# Fitting a minibinder to a TrmB N-terminal domain-containing protein

Target sequence: MHPSIHMELPGGCFGPVPDRDQQEDEAGDAALRLAEYEEVIDDSGPDLREMLCLFFGVKGADLEVYLALLDIPYATTLELAERAEKDQSNINKRLSNLRDANLAARQSRKQENGGYEYRYYGRPLTETVQWLNQQVESWSDDIH

Starting binder, 66 residues: SSKYLRIMLVGARYMLENVKGNEDLKRRLRSIIRKLERHIAAGETSPEVMAEFFEAAIEFIRLERQ

Predicted complex (target, then binder):
Amino acid sequence: MHPSIHMELPGGCFGPVPDRDQQEDEAGDAALRLAEYEEVIDDSGPDLREMLCLFFGVKGADLEVYLALLDIPYATTLELAERAEKDQSNINKRLSNLRDANLAARQSRKQENGGYEYRYYGRPLTETVQWLNQQVESWSDDIH
Amino acid sequence: SSKYLRIMLVGARYMLENVKGNEDLKRRLRSIIRKLERHIAAGETSPEVMAEFFEAAIEFIRLERQ
Repeated sequence: MHPSIHMELPGGCFGPVPDRDQQEDEAGDAALRLAEYEEVIDDSGPDLREMLCLFFGVKGADLEVYLALLDIPYATTLELAERAEKDQSNINKRLSNLRDANLAARQSRKQENGGYEYRYYGRPLTETVQWLNQQVESWSDDIH
Repeated sequence: SSKYLRIMLVGARYMLENVKGNEDLKRRLRSIIRKLERHIAAGETSPEVMAEFFEAAIEFIRLERQ
């Protein structure tokens, strides 16, 4: 039996887009990283994982867990550990990083035995892309 | 502006050249490439094409794991 979910599905769980002032600082840093990546991509060919890390602002280990969250919404750390082939301690660290980056959220769910467990879900790709599209437009306006 | 689209275009072309045995993904990548070329020429961005690219990239990465 599935317990009742106490909060709404994704779309409303993630915070707003950062302030314009913060976006200016982040846009400058991101534009510099993109310019550096563009310079090397033609010489050695693309590394798709590195490309995704660049766009999403995360590191490779965090990216793998984000990808797993996109596959199995409402996942426990055990389910994620099995999917990613990592131990739960590693998964907890990745989830903490993803939550800090606003790419993952969690909710508590009361189990039938009276305990609680956290279940995690990834920011929907559509929302992530919309946020990135706003950043791209900001980066174009602010780059000199 | 076009820096992100150009990076995505290079990635999409790489994926199309390297995907094996997945004709559905190849069709999606050809469509993505055409859309990216159009948007670059027009100086436009498109959240829809960006989403298509990231979904294709994620699928390609998963196929590499197999």

The target is a transcription regulator TrmB N-terminal domain-containing protein from Halococcus. Its site is mostly helical, with a hydrophobic stretch that includes L48, M51, L52, F55, L125, V129, L132, V136 and W139, and charged residues such as E38, R49 and D71 nearby. The binder meets it with helices 1 and 3.

Every structure and outcome here is computed, and no affinity has been measured. All mutations are in the binder, and each design is compared with the reference, the best design up to that point.

## 1. What does I58W do?

Prediction: Affinity falls. In helix 3, I58 rests against target L67. Tryptophan keeps that contact and reaches target D71, while binder I7 and A57 pick up contacts too. The extra packing does not explain the decline, though a bulky ring may sit poorly beside a charged aspartate. The starting binder remains the reference.

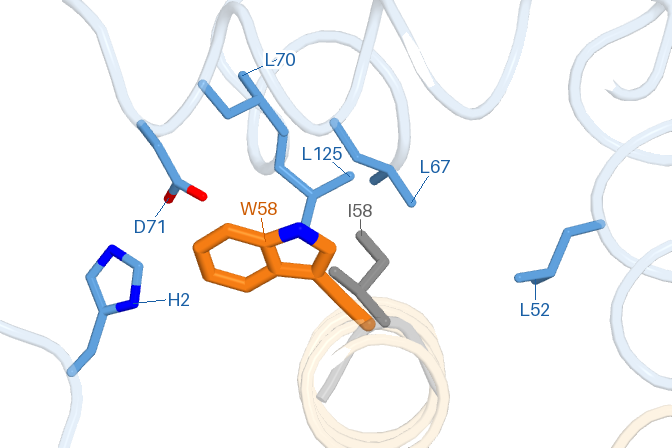
I58W near target L67, L70 and D71, with the old side chain gray, the new one orange and target residues blue. Only one of the repeated predictions is pictured each time, with dashes for its possible hydrogen bonds; the text counts only contacts that most of the models share.

## 2. How does Y14E+M50V fare?

Prediction: This is expected to be a much weaker binder, and it is dropped. Y14 in helix 1 lies against target P46 and L48, while M50 in helix 3 spans target V129, L132 and N133. The variant has no reliable pose. A charge at the first patch or a shorter reach at the second could be responsible.

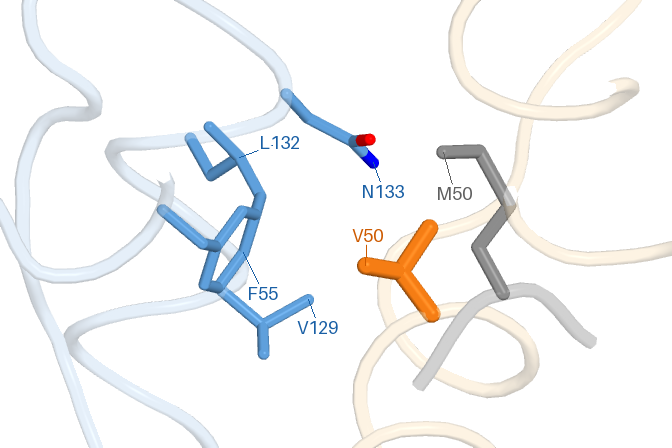
M50V with target V129, L132 and N133.

## 3. What happens with R6P?

Prediction: The mutation is damaging and is not kept. R6 only grazes target E38, and proline makes no lasting contact. Next door, binder I7 loses target F55. Proline lacks the backbone NH that a helix uses for hydrogen bonding, so it probably distorts helix 1.

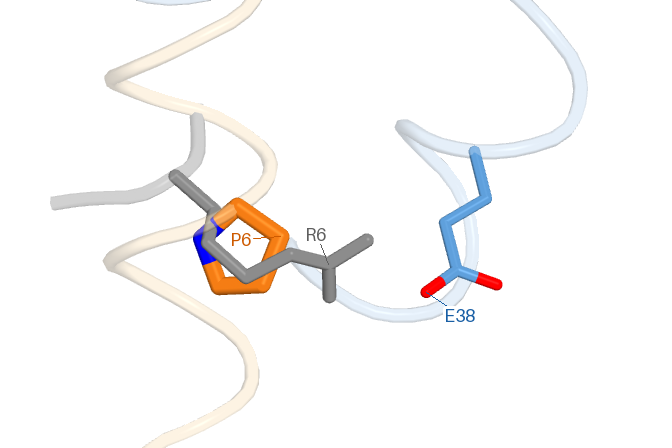
R6P beside target E38.

## 4. How does S2N+V10I+P47E compare?

Prediction: Affinity rises, making this the new reference. Loop position 2 has no stable target contact before or after. I10 in helix 1 covers target I41 and P46, as valine does. At the start of helix 3, E47 keeps proline's contact with target N133 and adds Q130, a polar pair that plausibly suits glutamate. Binder Y4 loses target L34. No single mutation can be credited.

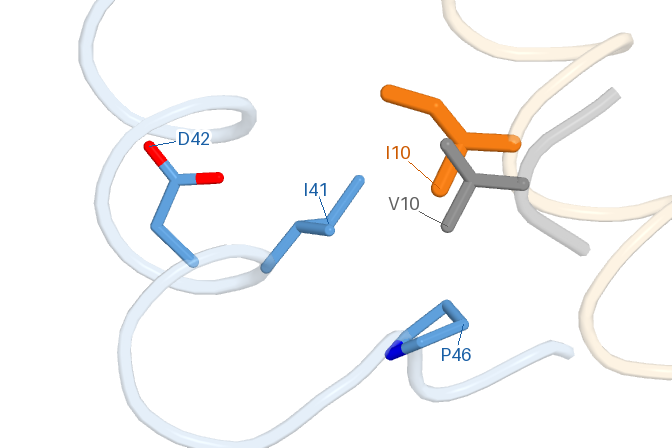
V10I with target I41, D42 and P46.

## 5. What is the effect of K3R?

Prediction: The swap is advantageous and joins the reference. K3 in helix 1 has no consistent partner, whereas arginine lies along target L34, A35 and E38 and forms a salt bridge with E38. The charge is unchanged, so arginine's longer reach and broad guanidinium group are the likely reason. Binder I10 and Y14 also gain contacts with target D43 and S44, respectively.

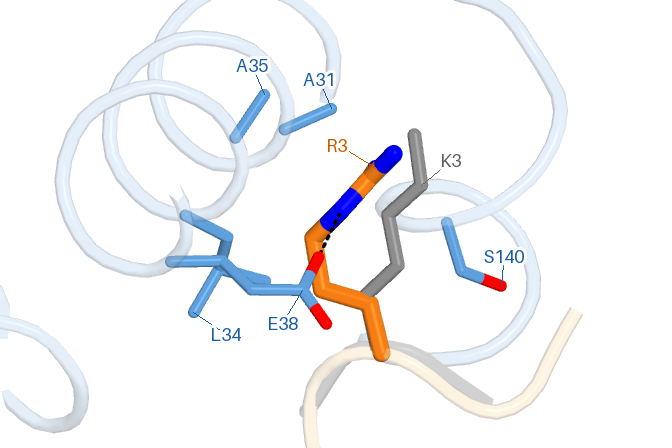
K3R with target L34, A35 and E38.

## 6. Where does A51R+F54I lead?

Prediction: A stronger binder is expected, and both helix 3 mutations carry forward. Position 51 touches target V129 as either residue. I54 retains target L52, F56 and L125 but gives up phenylalanine's contacts with F55, V129 and L132. Meanwhile, binder F53 gains target F55, A57 gains L52 and Y4 regains L34. The smaller side chain may let its neighbours settle in, although R51 could also contribute.

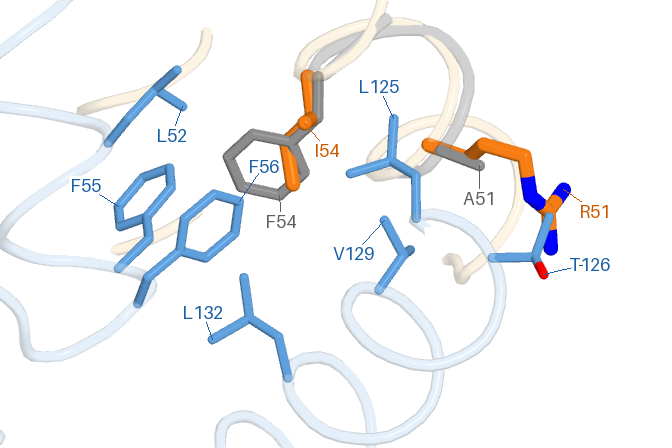
F54I and A51R with target L52, F55, F56, L125 and V129.

## 7. What does R6Y+Y14L+R62I do?

Prediction: Affinity falls sharply, so the reference stands. In the reference, R6 forms a salt bridge with target E38, and Y14 covers target P46 and L48. R62 in helix 3 pairs with target D71 and hydrogen bonds to the L67 backbone. The variant cannot be placed with confidence. Removing the charged anchors and the aromatic ring are both plausible causes.

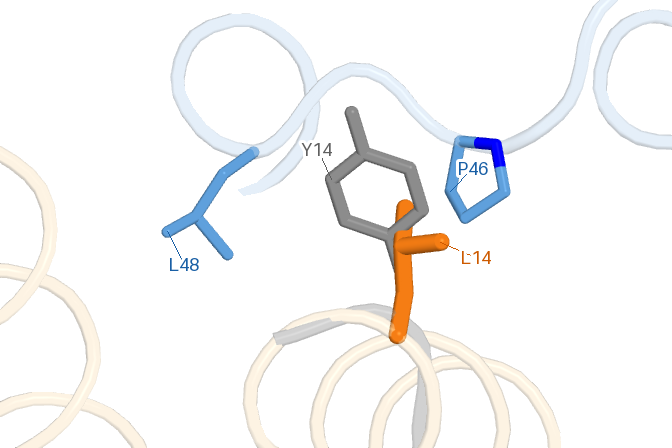
Y14L beside target P46 and L48.

## 8. How does Y4I+I7K+G11L fare?

Prediction: These helix 1 mutations are very damaging together and are discarded. Y4 reaches target L34, F55, L132, V136 and W139, of which isoleucine keeps only F55 and W139. K7 leaves isoleucine's largely hydrophobic patch, including target Y37, M51 and F55, for I41 and a salt bridge with D42. L11 meets target D47, L48 and M51, where glycine hardly touches the surface.

Binder R3 also loses packing, and R6 its salt bridge. The new contacts apparently cannot make up for the disrupted ones.

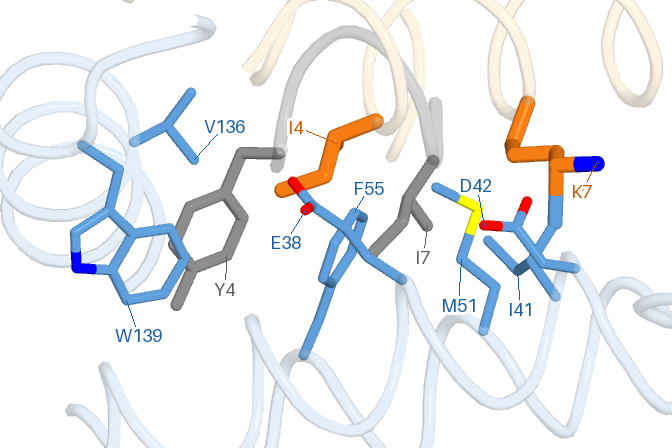
I7K and Y4I with target I41, D42, M51, F55 and W139.

## 9. What happens with Y4M+L5F+I54F?

Prediction: The combination is tolerated, with no clear gain, and the reference is unchanged. M4 holds target F55, V136 and W139 but lets go of L34 and L132. Position 5 has no persistent contact either way. F54 recovers target F55, V129 and L132, while binder F53 and A57 lose the contacts they gained in design 6. That suggests a packing trade-off between position 54 and its neighbours.

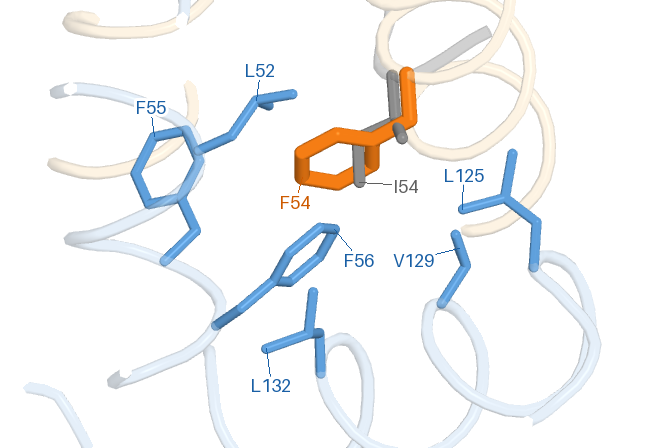
I54F with target L52, F55, V129 and L132.

## 10. What is the effect of M15W?

Prediction: A far weaker binder is expected, and methionine stays. M15 in helix 1 leans on target L48, as do binder Y14, F60 and I61. With tryptophan, no dependable pose emerges. A large rigid ring probably overfills this crowded spot.

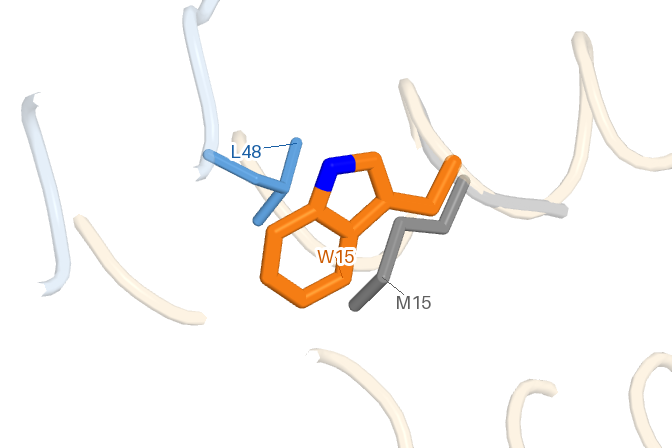
M15W, overlaid on the reference pose, beside target L48.

## 11. How does A57E compare?

Prediction: Affinity drops steeply, and alanine is retained. A57 in helix 3 sits against target L52, while the glutamate variant has no convincing pose. Glutamate likely brings both too much bulk and an unpaired charge into a tight hydrophobic space.

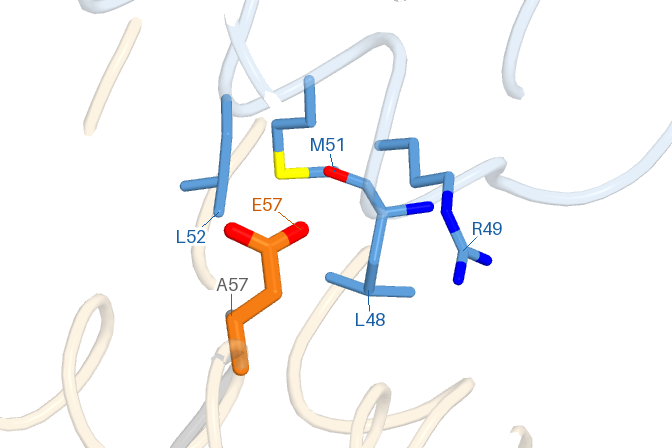
A57E, overlaid on the reference pose, near target L48, M51 and L52.

## 12. Where does M50L+I54W+F60Y lead?

Prediction: This helix 3 set is strongly damaging and is left behind. In the reference, M50 contacts target V129, L132 and N133, I54 contacts L52, F56 and L125, and F60 contacts L48. The variant's placement is uncertain. Tryptophan may be too large, but branching at position 50 or a hydroxyl at 60 could matter too.

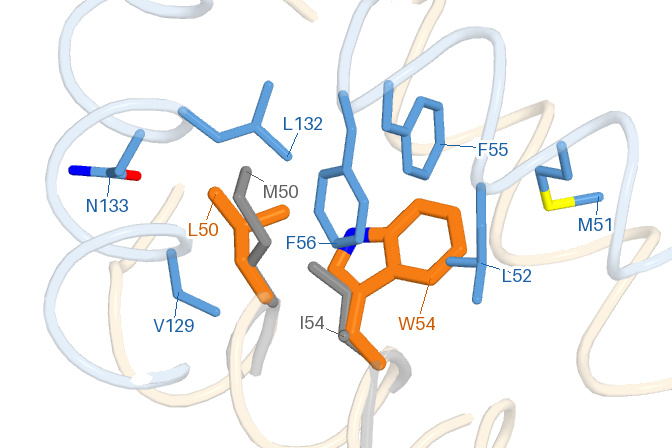
I54W and M50L, overlaid on the reference pose, with target L52, F55, F56 and L132.

## 13. What does E55M do?

Prediction: Affinity is about the same, so the reference keeps E55. Both side chains merely brush target L125 from helix 3. This position seems too peripheral for added hydrophobicity to pay off.

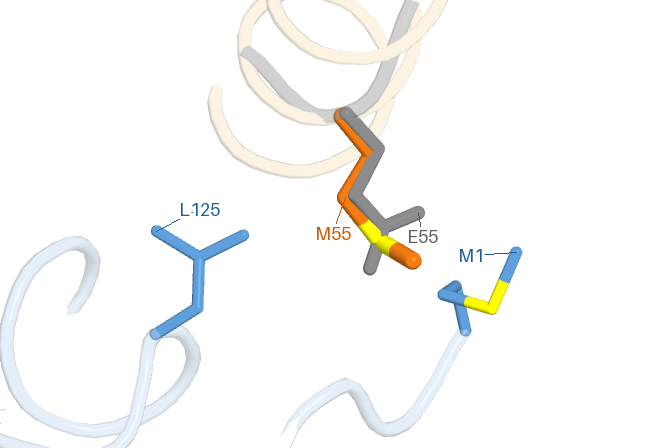
E55M near target M1 and L125.

## 14. How does R3E+Y4F+I7H fare?

Prediction: Binding is expected to be much weaker, and none of the three carries forward. E3 loses all of arginine's steady contacts, as might be expected of an acid near target E38. F4 keeps only target V136 and W139. H7 touches target L34 and E38 but no longer Y37, M51 or F55. With binder R6's salt bridge also gone, helix 1 appears to lose both polar and hydrophobic grip.

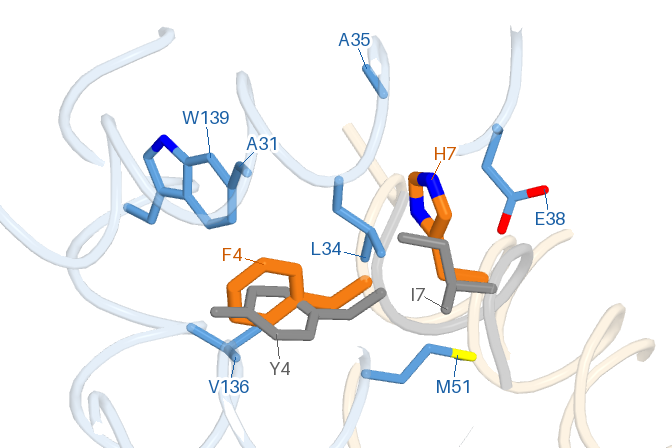
I7H and Y4F with target L34, E38, M51, V136 and W139.

## 15. What happens with Y4R+N22S+I54M?

Prediction: Affinity falls a long way, leaving the reference in place. The binder shifts on the target. R4 abandons tyrosine's hydrophobic patch and just skims target E8, while M54 trades target L52, F56 and L125 for F55 and W139. Loop position 22 has no stable contact in either form. Binder M50 loses target V129, and F60 loses L48. A charge at position 4 may drive the move, but it is not tested alone.

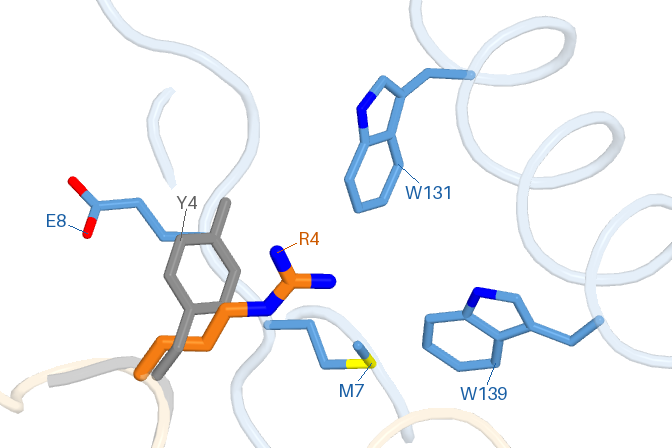
Y4R near target E8, W131 and W139, with the reference binder overlaid on the new pose.

## 16. What is the effect of S1A+E47D+I54V?

Prediction: The set is heavily damaging and is not adopted. The terminal residue moves from a glancing contact with target S140 to equally light ones with V136 and W139. D47 hydrogen bonds to target N133 but loses Q130. V54 keeps only target L125, losing L52 and F56. Valine may leave a gap, though the shorter acid could share the blame.

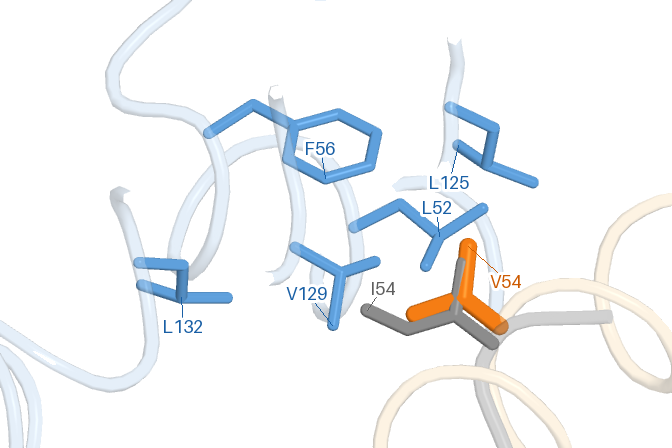
I54V with target L52, F56 and L125.

## 17. How does Y4M+L5F+I32T compare?

Prediction: Affinity rises, and this becomes the reference. M4 keeps tyrosine's contacts with target F55, L132, V136 and W139, though not L34. F5 now rests on target V136, whereas leucine has no steady partner. Position 32 in helix 2 makes no lasting target contact either way. Binder N2 gains a hydrogen bond to target S140, and I7 loses L34.

Design 9 shares Y4M+L5F without a predicted gain. The difference could come from keeping I54, adding T32, or both.

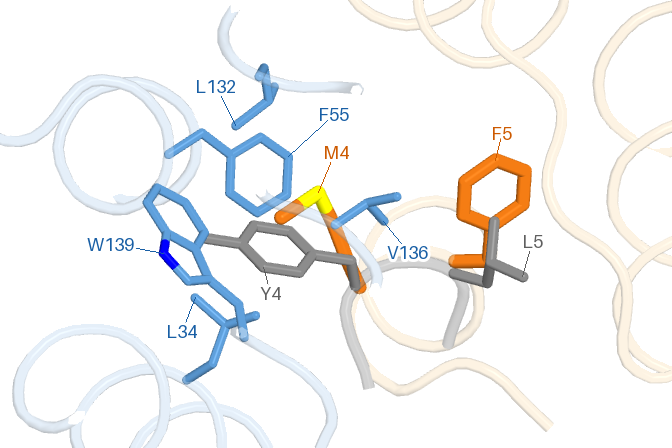
Y4M and L5F with target F55, L132, V136 and W139.

## What the predictions favor

Design 17 is the best overall, with a confidently modelled interface and a predicted affinity far above the start. It carries S2N+K3R+Y4M+L5F+V10I+I32T+P47E+A51R+F54I.

Final sequence: SNRMFRIMLIGARYMLENVKGNEDLKRRLRSTIRKLERHIAAGETSEEVMREFIEAAIEFIRLERQ

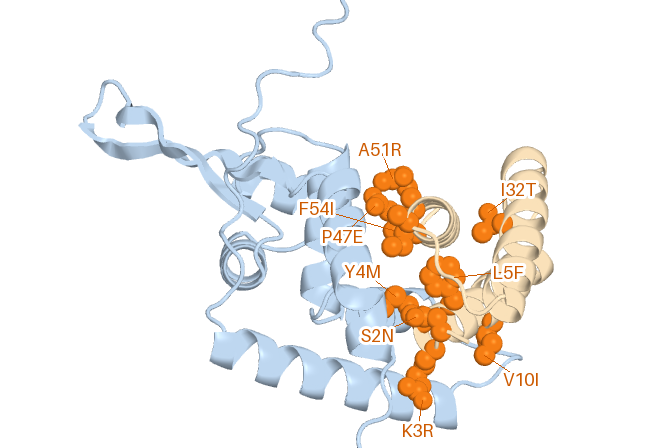
The final complex, with the target pale blue, the binder pale orange and side chains that differ from the start as orange spheres.

The predictions favor a closely fitted hydrophobic centre. On binder helix 1, tyrosine or methionine at 4 and isoleucine at 7 cover the surface around target F55. Binder Y14, M15, F60 and I61 surround target L48. On helix 3, M50 reaches target V129 and L132, a small A57 meets L52, and isoleucine or phenylalanine at 54 fills the space by F56 and L125.

Around that centre, they favor complementary charges. Binder R3 and R6 pair with target E38, binder R62 with target D71, and binder E64 with target R49. Of these, R3 has the clearest support, since K3R helps on its own.

The clearest things to avoid are proline at binder position 6, tryptophan at 15 or 58, and glutamate at 57. Charges at 4 or 7, an acid at 3, and valine, methionine or tryptophan at 54 also look risky, though these appear only alongside other mutations.